Side-chain chemistry of a minibinder against a Lacticaseibacillus PTS EIIA protein

A threonine-rich helix is an awkward surface to bind, because each threonine presents a nonpolar methyl group beside a hydroxyl that needs water or another hydrogen-bond partner. The site on this target, a PTS EIIA type-4 domain-containing protein from Lacticaseibacillus, combined such a helix with charged residues and a neighbouring nonpolar loop. All structures and outcomes described here are a structural model's predictions, plausible but unverified.

Target sequence: MQIIITGHGHFATGLQSTIELLAGPQAQLKYVDFTSGMSESELHDELLKNTSQDEPVLFFCDLLGGTPFKQAVTITTEITPDNAVVVGCNVGSLLEVSPSLSSYSGAAGDLADQLVELSQQHTSHFKLQSHATKVDDDEDGI

Starting 82-residue minibinder: SEKRRRIEELLERLRTATDEEEILALQREILALMRELRGDREAYKEAVEAALEFGSPEFYRELGAIQDEAKRAIAEEERRRQ

Predicted complex (target, then binder):
């Protein structure tokens, strides 16, 4: 399983610097920035160049509807290996999944769902819990 | 192709639609046409590129579902060639 991290400016290389500081180089992670002066087609070609014909790929994008996201989704229509796209996930999710990527044999979509769940779990407002978690669901309030 | 052109026409109508029932009907028709394109990689790719011009989170989630169905159909076709 490969993860290709891509986003505006230094989103990808910024995450790379954090990940490598904390965990060292990660062979299954690749990083592609969308910088000023780069065209959409140049980004498309750079992203596609980082995919393998024989390995599943997950695209880890910064912003929903942004050029990196659109090019990643377009590439998923061009390639044969299993694939998925996530947006808005955080560095905590990447740090948690990266060590196991070389041995990961599940679906790319299942890994994408895990990254979303982990990102939610690692996101919080650090404050007093004066309004308890709302464990009401609409069907089955407690 | 004619299906691709029809999808683009429906997406243009979707861009200006404000009625919820019309929006749902357009989305269903786009989905049905994209399913019909599932063996034609170039036409399907062009349809996806056109659909990505919409900016709502809800529409992107619906498009994700359409694309997942297309991937499963392509994978099933490849398996049948064995």
């Amino acid at each position: 399983m490969q993860i290709i991290i891509t986003g505006h400016g230094h989103f990808a290389t910024g995450l790379q610097s954090t990940i490598e500081l904390l965990a060292g180089p990660q062979a299954q992670l690749k990083y592609v920035d969308f910088t000023s002066g780069m065209s959409e087609s140049e980004l498309h070609d750079e992203l596609l160049k980082n995919t393998s014909q024989d390995e599943p790929v997950l695209f880890f994008c910064d912003l929903l509807g942004g050029t990196p996201f659109k090019q990643a989704v377009t590439i998923t229509t061009e390639i044969t290996p299993d694939n998925a796209v996530v947006v808005g996930c955080n560095v905590g999710s990447l740090l948690e999944v990266s060590p196991s990527l070389s041995s990961y044999s599940g679906a790319a979509g299942d890994l994408a769902d895990q990254l979303v769940e982990l990102s939610q779990q690692h996101t919080s407002h650090f404050k007093l819990q004066s309004h308890a978690t709302k464990v009401d669901d609409d069907e089955d309030g407690i | 192709s004619e299906k691709r052109r029809r999808i683009e026409e429906l997406l243009e109508r979707l861009r200006t639609a404000t009625d919820e029932e019309e929006i749902l009907a357009l989305q269903r028709e786009i989905l049905a046409l994209m399913r019909e394109l599932r063996g034609d990689r170039e036409a399907y790719k062009e349809a996806v590129e056109a659909a990505l011009e919409f900016g709502s989170p809800e529409f992107y989630r619906e498009l994700g579902a359409i694309q997942d169905e297309a991937k499963r159909a392509i994978a099933e076709e490849e398996r049948r060639r064995q």

The binder met the site with its third and fourth helices. Each variant was made from, and compared with, the best design so far, termed the reference. Residues belong to the binder unless assigned to the target.

Ala65→Val and Ile74→Trp changed two fourth-helix residues that lacked steady target contacts. The variant was predicted to far outperform the starting design and became the reference. Trp74 lay against target Thr77 while Val65 stayed out of contact; Arg41 lost its hydrogen bond to the target Glu78 backbone, and Val48 eased away from target Thr77. The broad indole plausibly covered the threonine better, although neither mutation was tested alone.

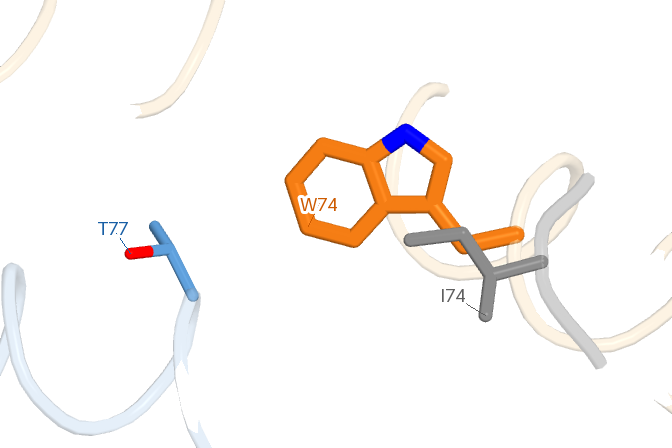
Ile74→Trp beside target Thr77, with the old side chain gray, the new one orange and target residues blue. Here and below, any dashes link polar atoms that lie close in one sampled model; some don't hold up in repeat predictions, and the text doesn't count them.

Val48→His, Glu53→Asp and Tyr60→Phe altered, respectively, a glancing contact with target Thr77, a salt bridge to target Lys70, and packing against target Leu64, Gly65 and Phe69. Predicted binding was far looser than the reference's. The binder could not be placed reliably, leaving the cause unresolved.

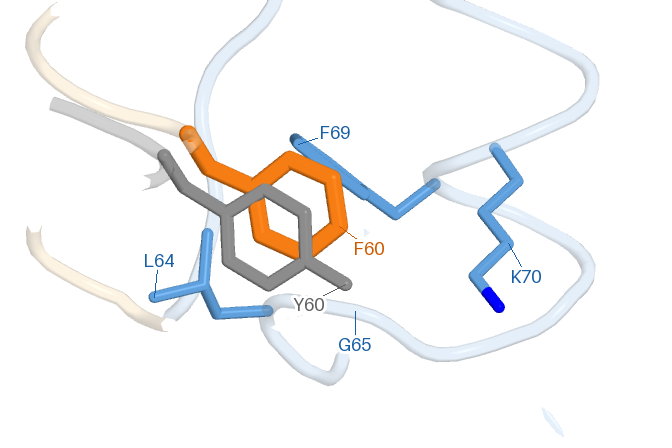
Tyr60→Phe with target Leu64, Gly65, Phe69 and Lys70.

Tyr44→His, Glu49→Ser and Lys71→Gln replaced residues that respectively touched target Thr77, touched target Thr74 and hydrogen-bonded to target Asn83. The model suggested much lower affinity. Again, no dependable arrangement emerged to explain the loss.

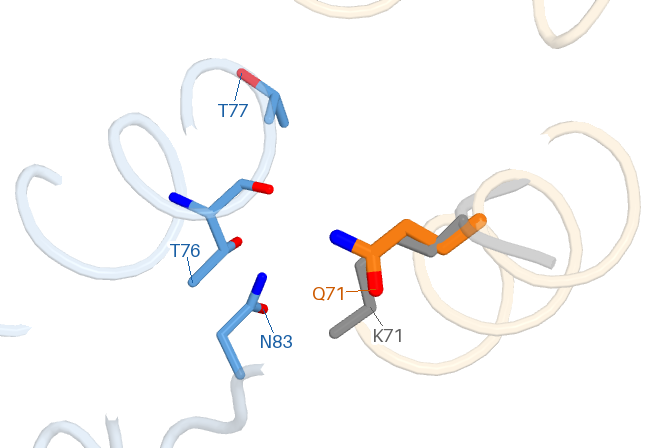
Lys71→Gln, overlaid on the reference pose, with target Thr76, Thr77 and Asn83.

Lys45→Gln and Trp74→His changed two neighbours of target Thr77, while Glu49→Arg reversed a negative charge near target Glu78. This variant was a far worse binder in the model. Arg49 formed a salt bridge with target Glu78 and Gln45 bonded to the target Thr77 backbone, but His74 and Tyr44 disengaged, and Arg41 lost hydrogen bonds to the backbone of target Thr77 and Ile79. The new polar contacts apparently could not offset these losses.

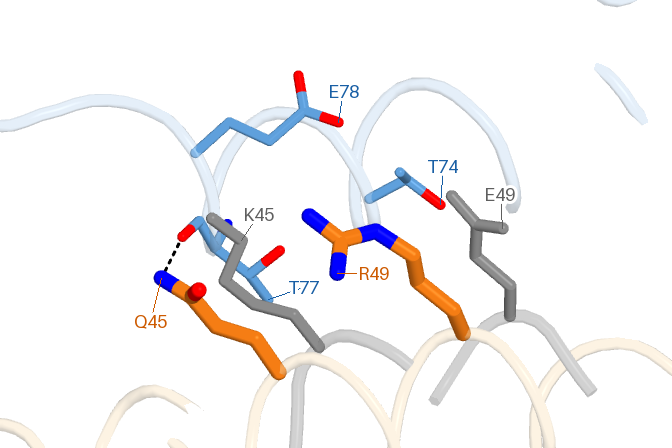
Glu49→Arg and Lys45→Gln with target Thr74, Thr77 and Glu78.

Gly39→Val changed a loop residue outside the interface, and Trp74→Ile removed the indole from target Thr77. The variant was computed to fall far short of the reference. Neither new residue held the target, and Arg41 lost its bond to target Thr77, although Val48 regained contact there. This supported a role for tryptophan, though restricting the glycine loop may also have mattered.

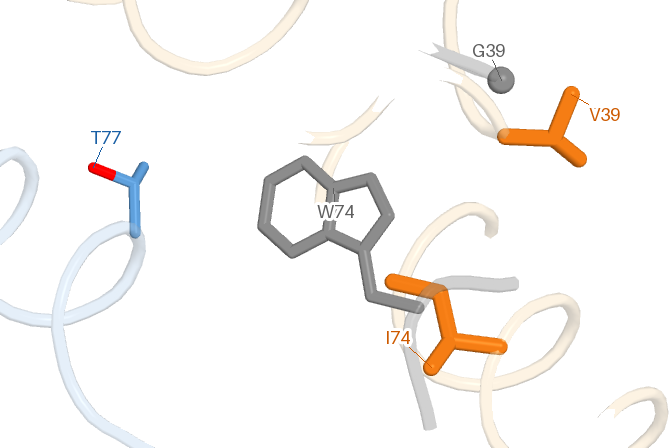
Trp74→Ile and Gly39→Val with target Thr77.

Glu49→Asn and Pro57→Ala replaced residues resting on target Thr74 and Leu64, respectively. Predicted binding was about as tight as before, and the reference was retained. Asn49 hydrogen-bonded to the threonine while Ala57 only grazed the leucine, so the effects were perhaps small or mutually cancelling.

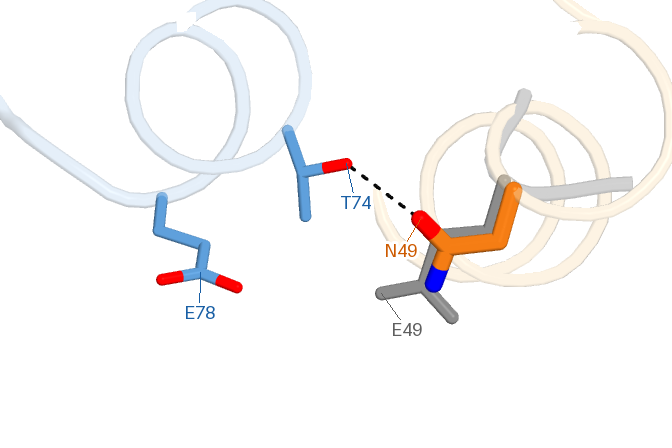
Glu49→Asn with target Thr74 and Glu78.

Glu49→Arg, beside target Thr74, was next paired with Gln67→Arg, which replaced a hydrogen-bond partner of target Thr76. Modelled affinity dropped sharply. The binder's placement was uncertain, so contacts offered no explanation.

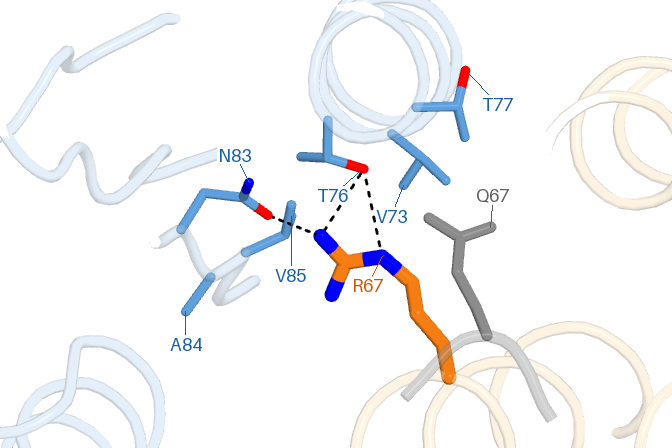
Gln67→Arg with target Val73, Thr76, Thr77 and Asn83.

Tyr44→Met and Glu49→Lys exchanged side chains lying against target Thr77 and Thr74. The result was a worse predicted binder. Lys49 reached both threonines and Val48 met target Thr77, but Met44 and Trp74 lost contact, and Arg41 lost its bonds to the target backbone. The tyrosine may have helped to organize these neighbours.

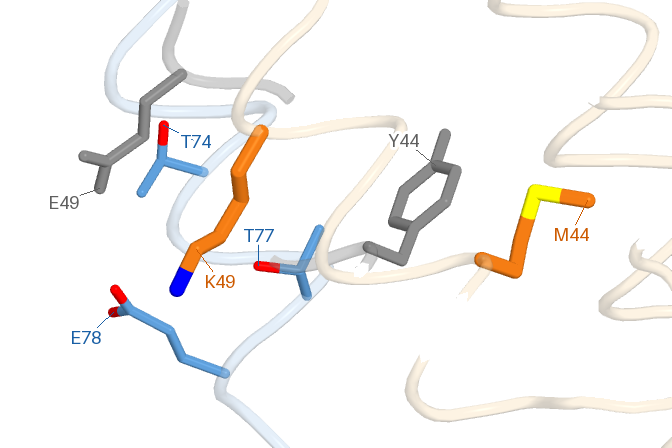
Glu49→Lys and Tyr44→Met with target Thr74, Thr77 and Glu78.

Met34→Val and Ile66→Val shortened residues in the second and fourth helices, neither in steady contact with the target. The variant outperformed the reference in the model, and both mutations were carried forward. The new valines remained outside the interface, while Val48 settled against target Thr77 and Arg41 released the target Ile79 backbone. Internal repacking was possible, but the contacts did not clearly explain the gain.

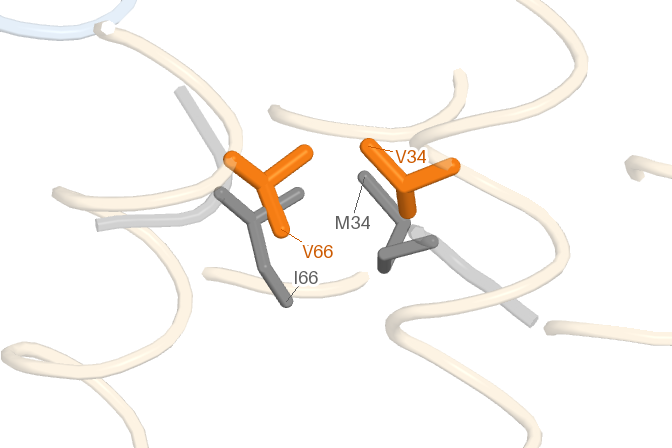
Met34→Val and Ile66→Val, with no target residue near enough to draw.

Glu21→Ala, away from the interface, accompanied Tyr44→Phe and Glu49→Lys at the contacts with target Thr77 and Thr74. Binding was predicted to be looser. Lys49 touched both threonines, Arg61 reached target Leu64 and Arg72 paired with target Asp110. However, Phe44 disengaged, Arg41 lost its backbone partner and Lys45 lost its salt bridge to target Glu78. An aromatic ring alone seemed insufficient at position 44.

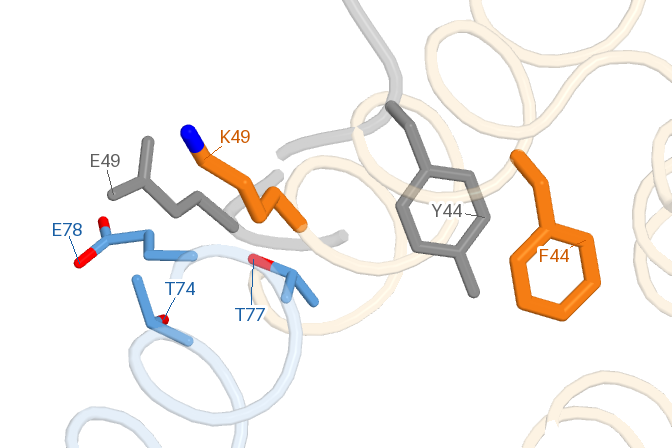
Glu49→Lys and Tyr44→Phe with target Thr74, Thr77 and Glu78.

Arg4→Leu and Ala43→Leu, both at noncontacting positions, were combined with Glu49→Lys beside target Thr74. The model suggested higher affinity, and this became the reference. Lys49 kept the threonine contact, neither leucine engaged the target, and the Leu52 backbone lost a hydrogen bond to target Lys70. Lysine may have suited the nearby target Glu78, or the leucines may have stabilized the fold. The earlier losses with Lys49 now seemed more attributable to replacing Tyr44.

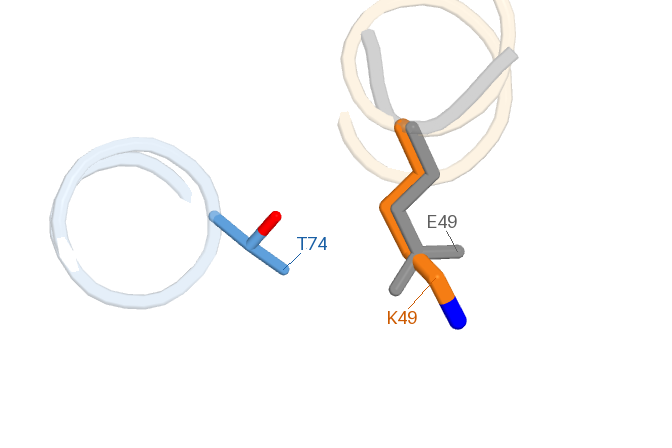
Glu49→Lys with target Thr74.

Arg41→Lys altered the hydrogen-bond donor to the target Thr77 backbone, and Tyr60→Trp enlarged the ring against target Leu64, Gly65 and Phe69. The variant was a much worse predicted binder. Trp60 kept those contacts and Leu52 regained its backbone bond, but Lys41 disengaged and Glu53 lost its salt bridge to target Lys70. Lysine's shorter reach or the indole's bulk could have been responsible.

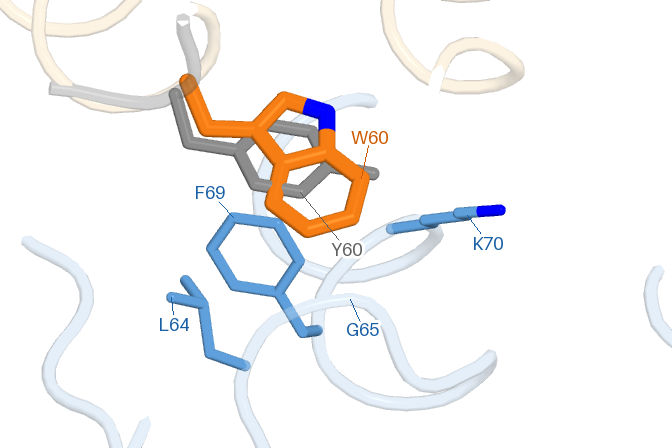
Tyr60→Trp with target Leu64, Gly65, Phe69 and Lys70.

Tyr44→Asn and Pro57→Ala reduced the side chains against target Thr77 and Leu64. The variant greatly underperformed the reference in the model. Both contacts became marginal, and although Leu52 recovered its backbone bond, Glu53 and Gln67 lost their links to target Lys70 and Thr76. Since Ala57 had appeared in a neutral variant, losing tyrosine was the likelier cause.

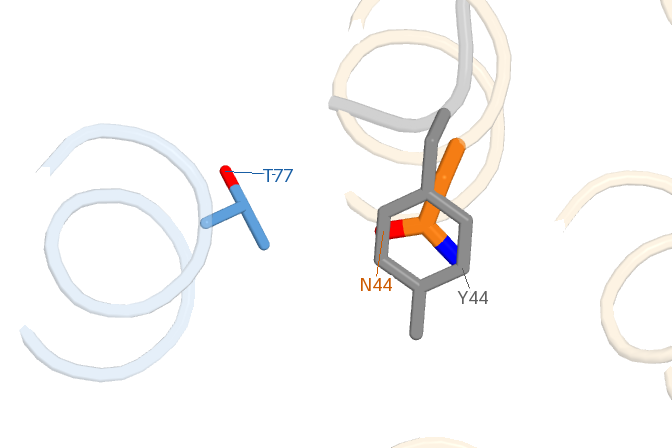
Tyr44→Asn with target Thr77.

Phe54→Val changed a noncontacting third-helix residue, while Gln67→Ile removed a hydrogen bond to target Thr76. Predicted binding was tighter, and both mutations entered the reference. Val54 stayed out of contact, and Ile67 lightly brushed target Val73, Thr76 and Thr77. Lys71 settled against target Thr76 but released the target Asn83 backbone, and Lys45 left target Thr77. Isoleucine may have been cheaper to shield from water than glutamine, though its contribution was not isolated.

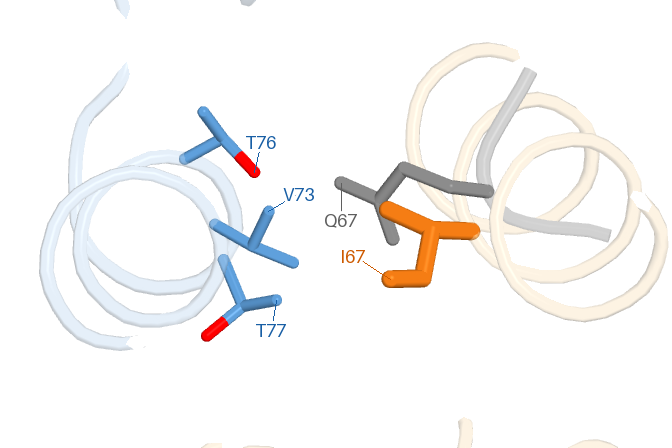
Gln67→Ile with target Val73, Thr76 and Thr77.

Lys45→Ser, Leu52→Asp and Trp74→Gln replaced, respectively, the salt-bridge partner of target Glu78, the cover over target Lys70 and Val73, and the ring on target Thr77. Computed affinity was far lower. No trustworthy complex was obtained, so lost nonpolar surface remained only a possible explanation.

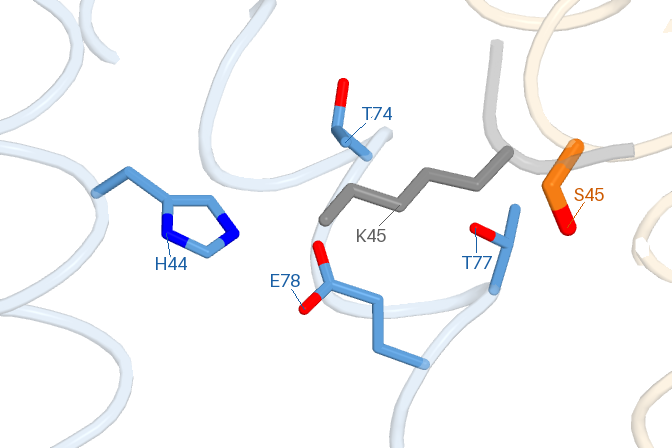
Lys45→Ser, overlaid on the reference pose, with target His44, Thr74, Thr77 and Glu78.

Val48→Leu enlarged a neighbour of target Thr77, and Tyr60→Glu replaced the ring against target Leu64, Gly65 and Phe69. The model rated this a far worse binder. Leu48 additionally reached target Val73 and Glu60 bonded to the target Gly65 backbone, but Tyr44, Lys49 and Lys71 lost their packing against the target threonines. Burying a carboxylate was probably costly, and leucine may have crowded the interface.

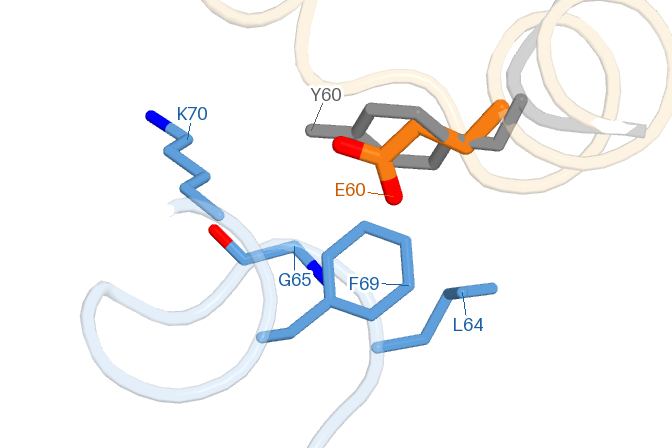
Tyr60→Glu with target Leu64, Gly65, Phe69 and Lys70.

Lys49→Glu, Glu53→Asp and Tyr60→Ile altered the contacts with target Thr74, Lys70 and the Leu64 patch, respectively. Predicted performance fell far below the reference's. The threonine contact and salt bridge survived, but Ile60 missed target Gly65 and Pro57 left target Leu64. A branched side chain apparently covered this patch less well than a flat ring, although the other mutations may have contributed.

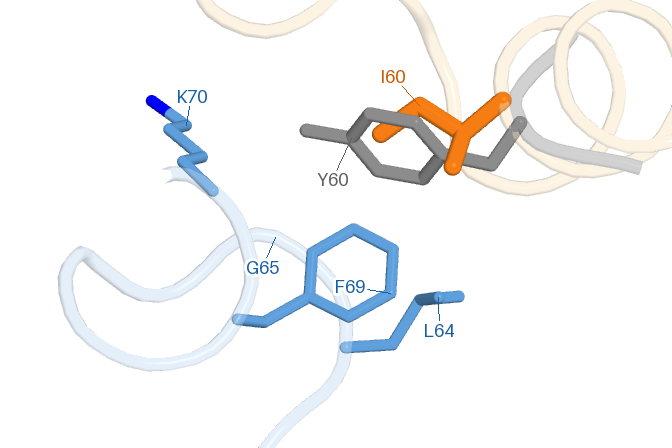
Tyr60→Ile with target Leu64, Gly65, Phe69 and Lys70.

Val48→Leu and Leu52→Phe added bulk where valine met target Thr77 and leucine met target Lys70 and Val73. Modelled binding was much looser. Phe52 kept its partners, but Leu48 only skimmed the threonine, Tyr44 lost it, and Lys45 and Lys49 left target Thr74. The larger residues may have wedged the helices apart, consistent with the earlier Leu48 variant.

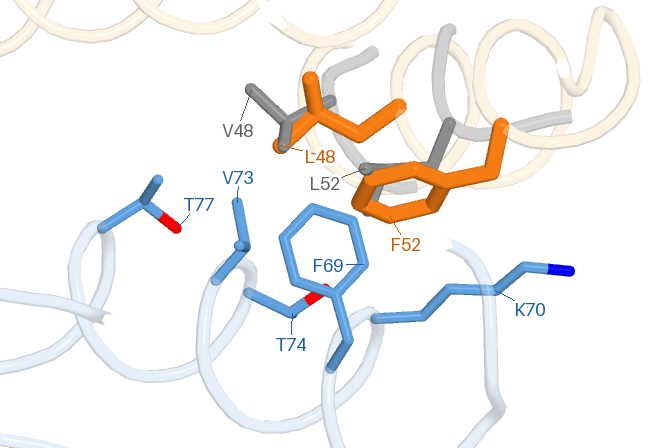
Leu52→Phe and Val48→Leu with target Lys70, Val73, Thr74 and Thr77.

Arg41→Phe removed the donor to the target Thr77 backbone, and Lys49→Met removed the charge beside target Thr74. The model suggested far lower affinity. Each new residue lay against the corresponding threonine, but Trp74 lost its contact. Nonpolar packing seemingly could not replace the hydrogen bond or the positive charges.

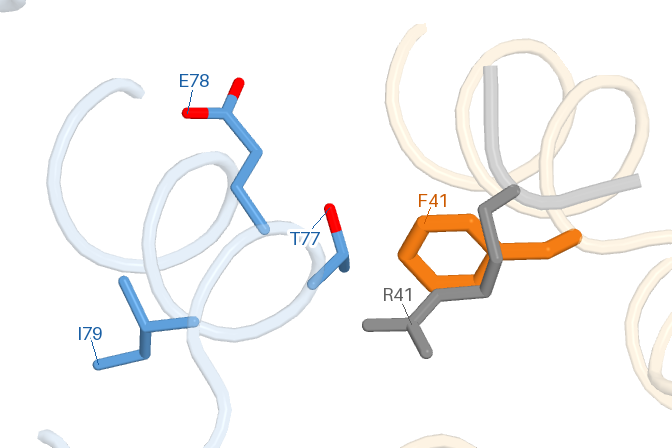
Arg41→Phe with target Thr77, Glu78 and Ile79.

The best design overall therefore carried Arg4→Leu, Met34→Val, Ala43→Leu, Glu49→Lys, Phe54→Val, Ala65→Val, Ile66→Val, Gln67→Ile and Ile74→Trp. It was predicted to bind far better than the starting design, through a confidently modelled interface.

Final sequence: SEKLRRIEELLERLRTATDEEEILALQREILALVRELRGDRELYKEAVKAALEVGSPEFYRELGVVIDEAKRAWAEEERRRQ

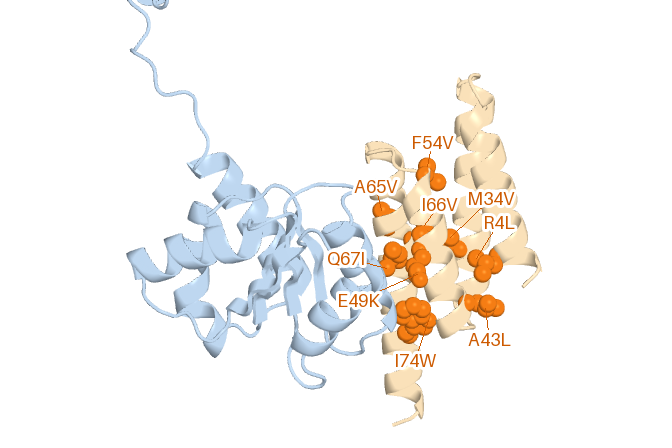
The final complex, with the target pale blue, the binder pale orange and side chains differing from the start as orange spheres.

Taken together, the predictions favored surrounding target Thr77 with tyrosine at position 44, a compact valine at 48, tryptophan at 74 and an arginine at 41 that hydrogen-bonded to its backbone. Further along, they favored Tyr60 and Pro57 against the target Leu64 patch, and Leu52 over target Lys70 and Val73. Polar contacts completed the interface: Lys45 paired with target Glu78, Glu53 with target Lys70, and Lys71 with target Thr76 and Asn83. Lysine at 49 and isoleucine at 67 accompanied gains, as did several mutations outside the interface.

The predictions disfavored replacing Arg41, Tyr44, Tyr60 or Trp74, even with similar residues, and adding bulk at 48 or 52. Because mutations always came in groups, these preferences remained inferences. Repeatedly, however, a new salt bridge or hydrogen bond failed to preserve predicted affinity when the cluster around target Thr77 came apart.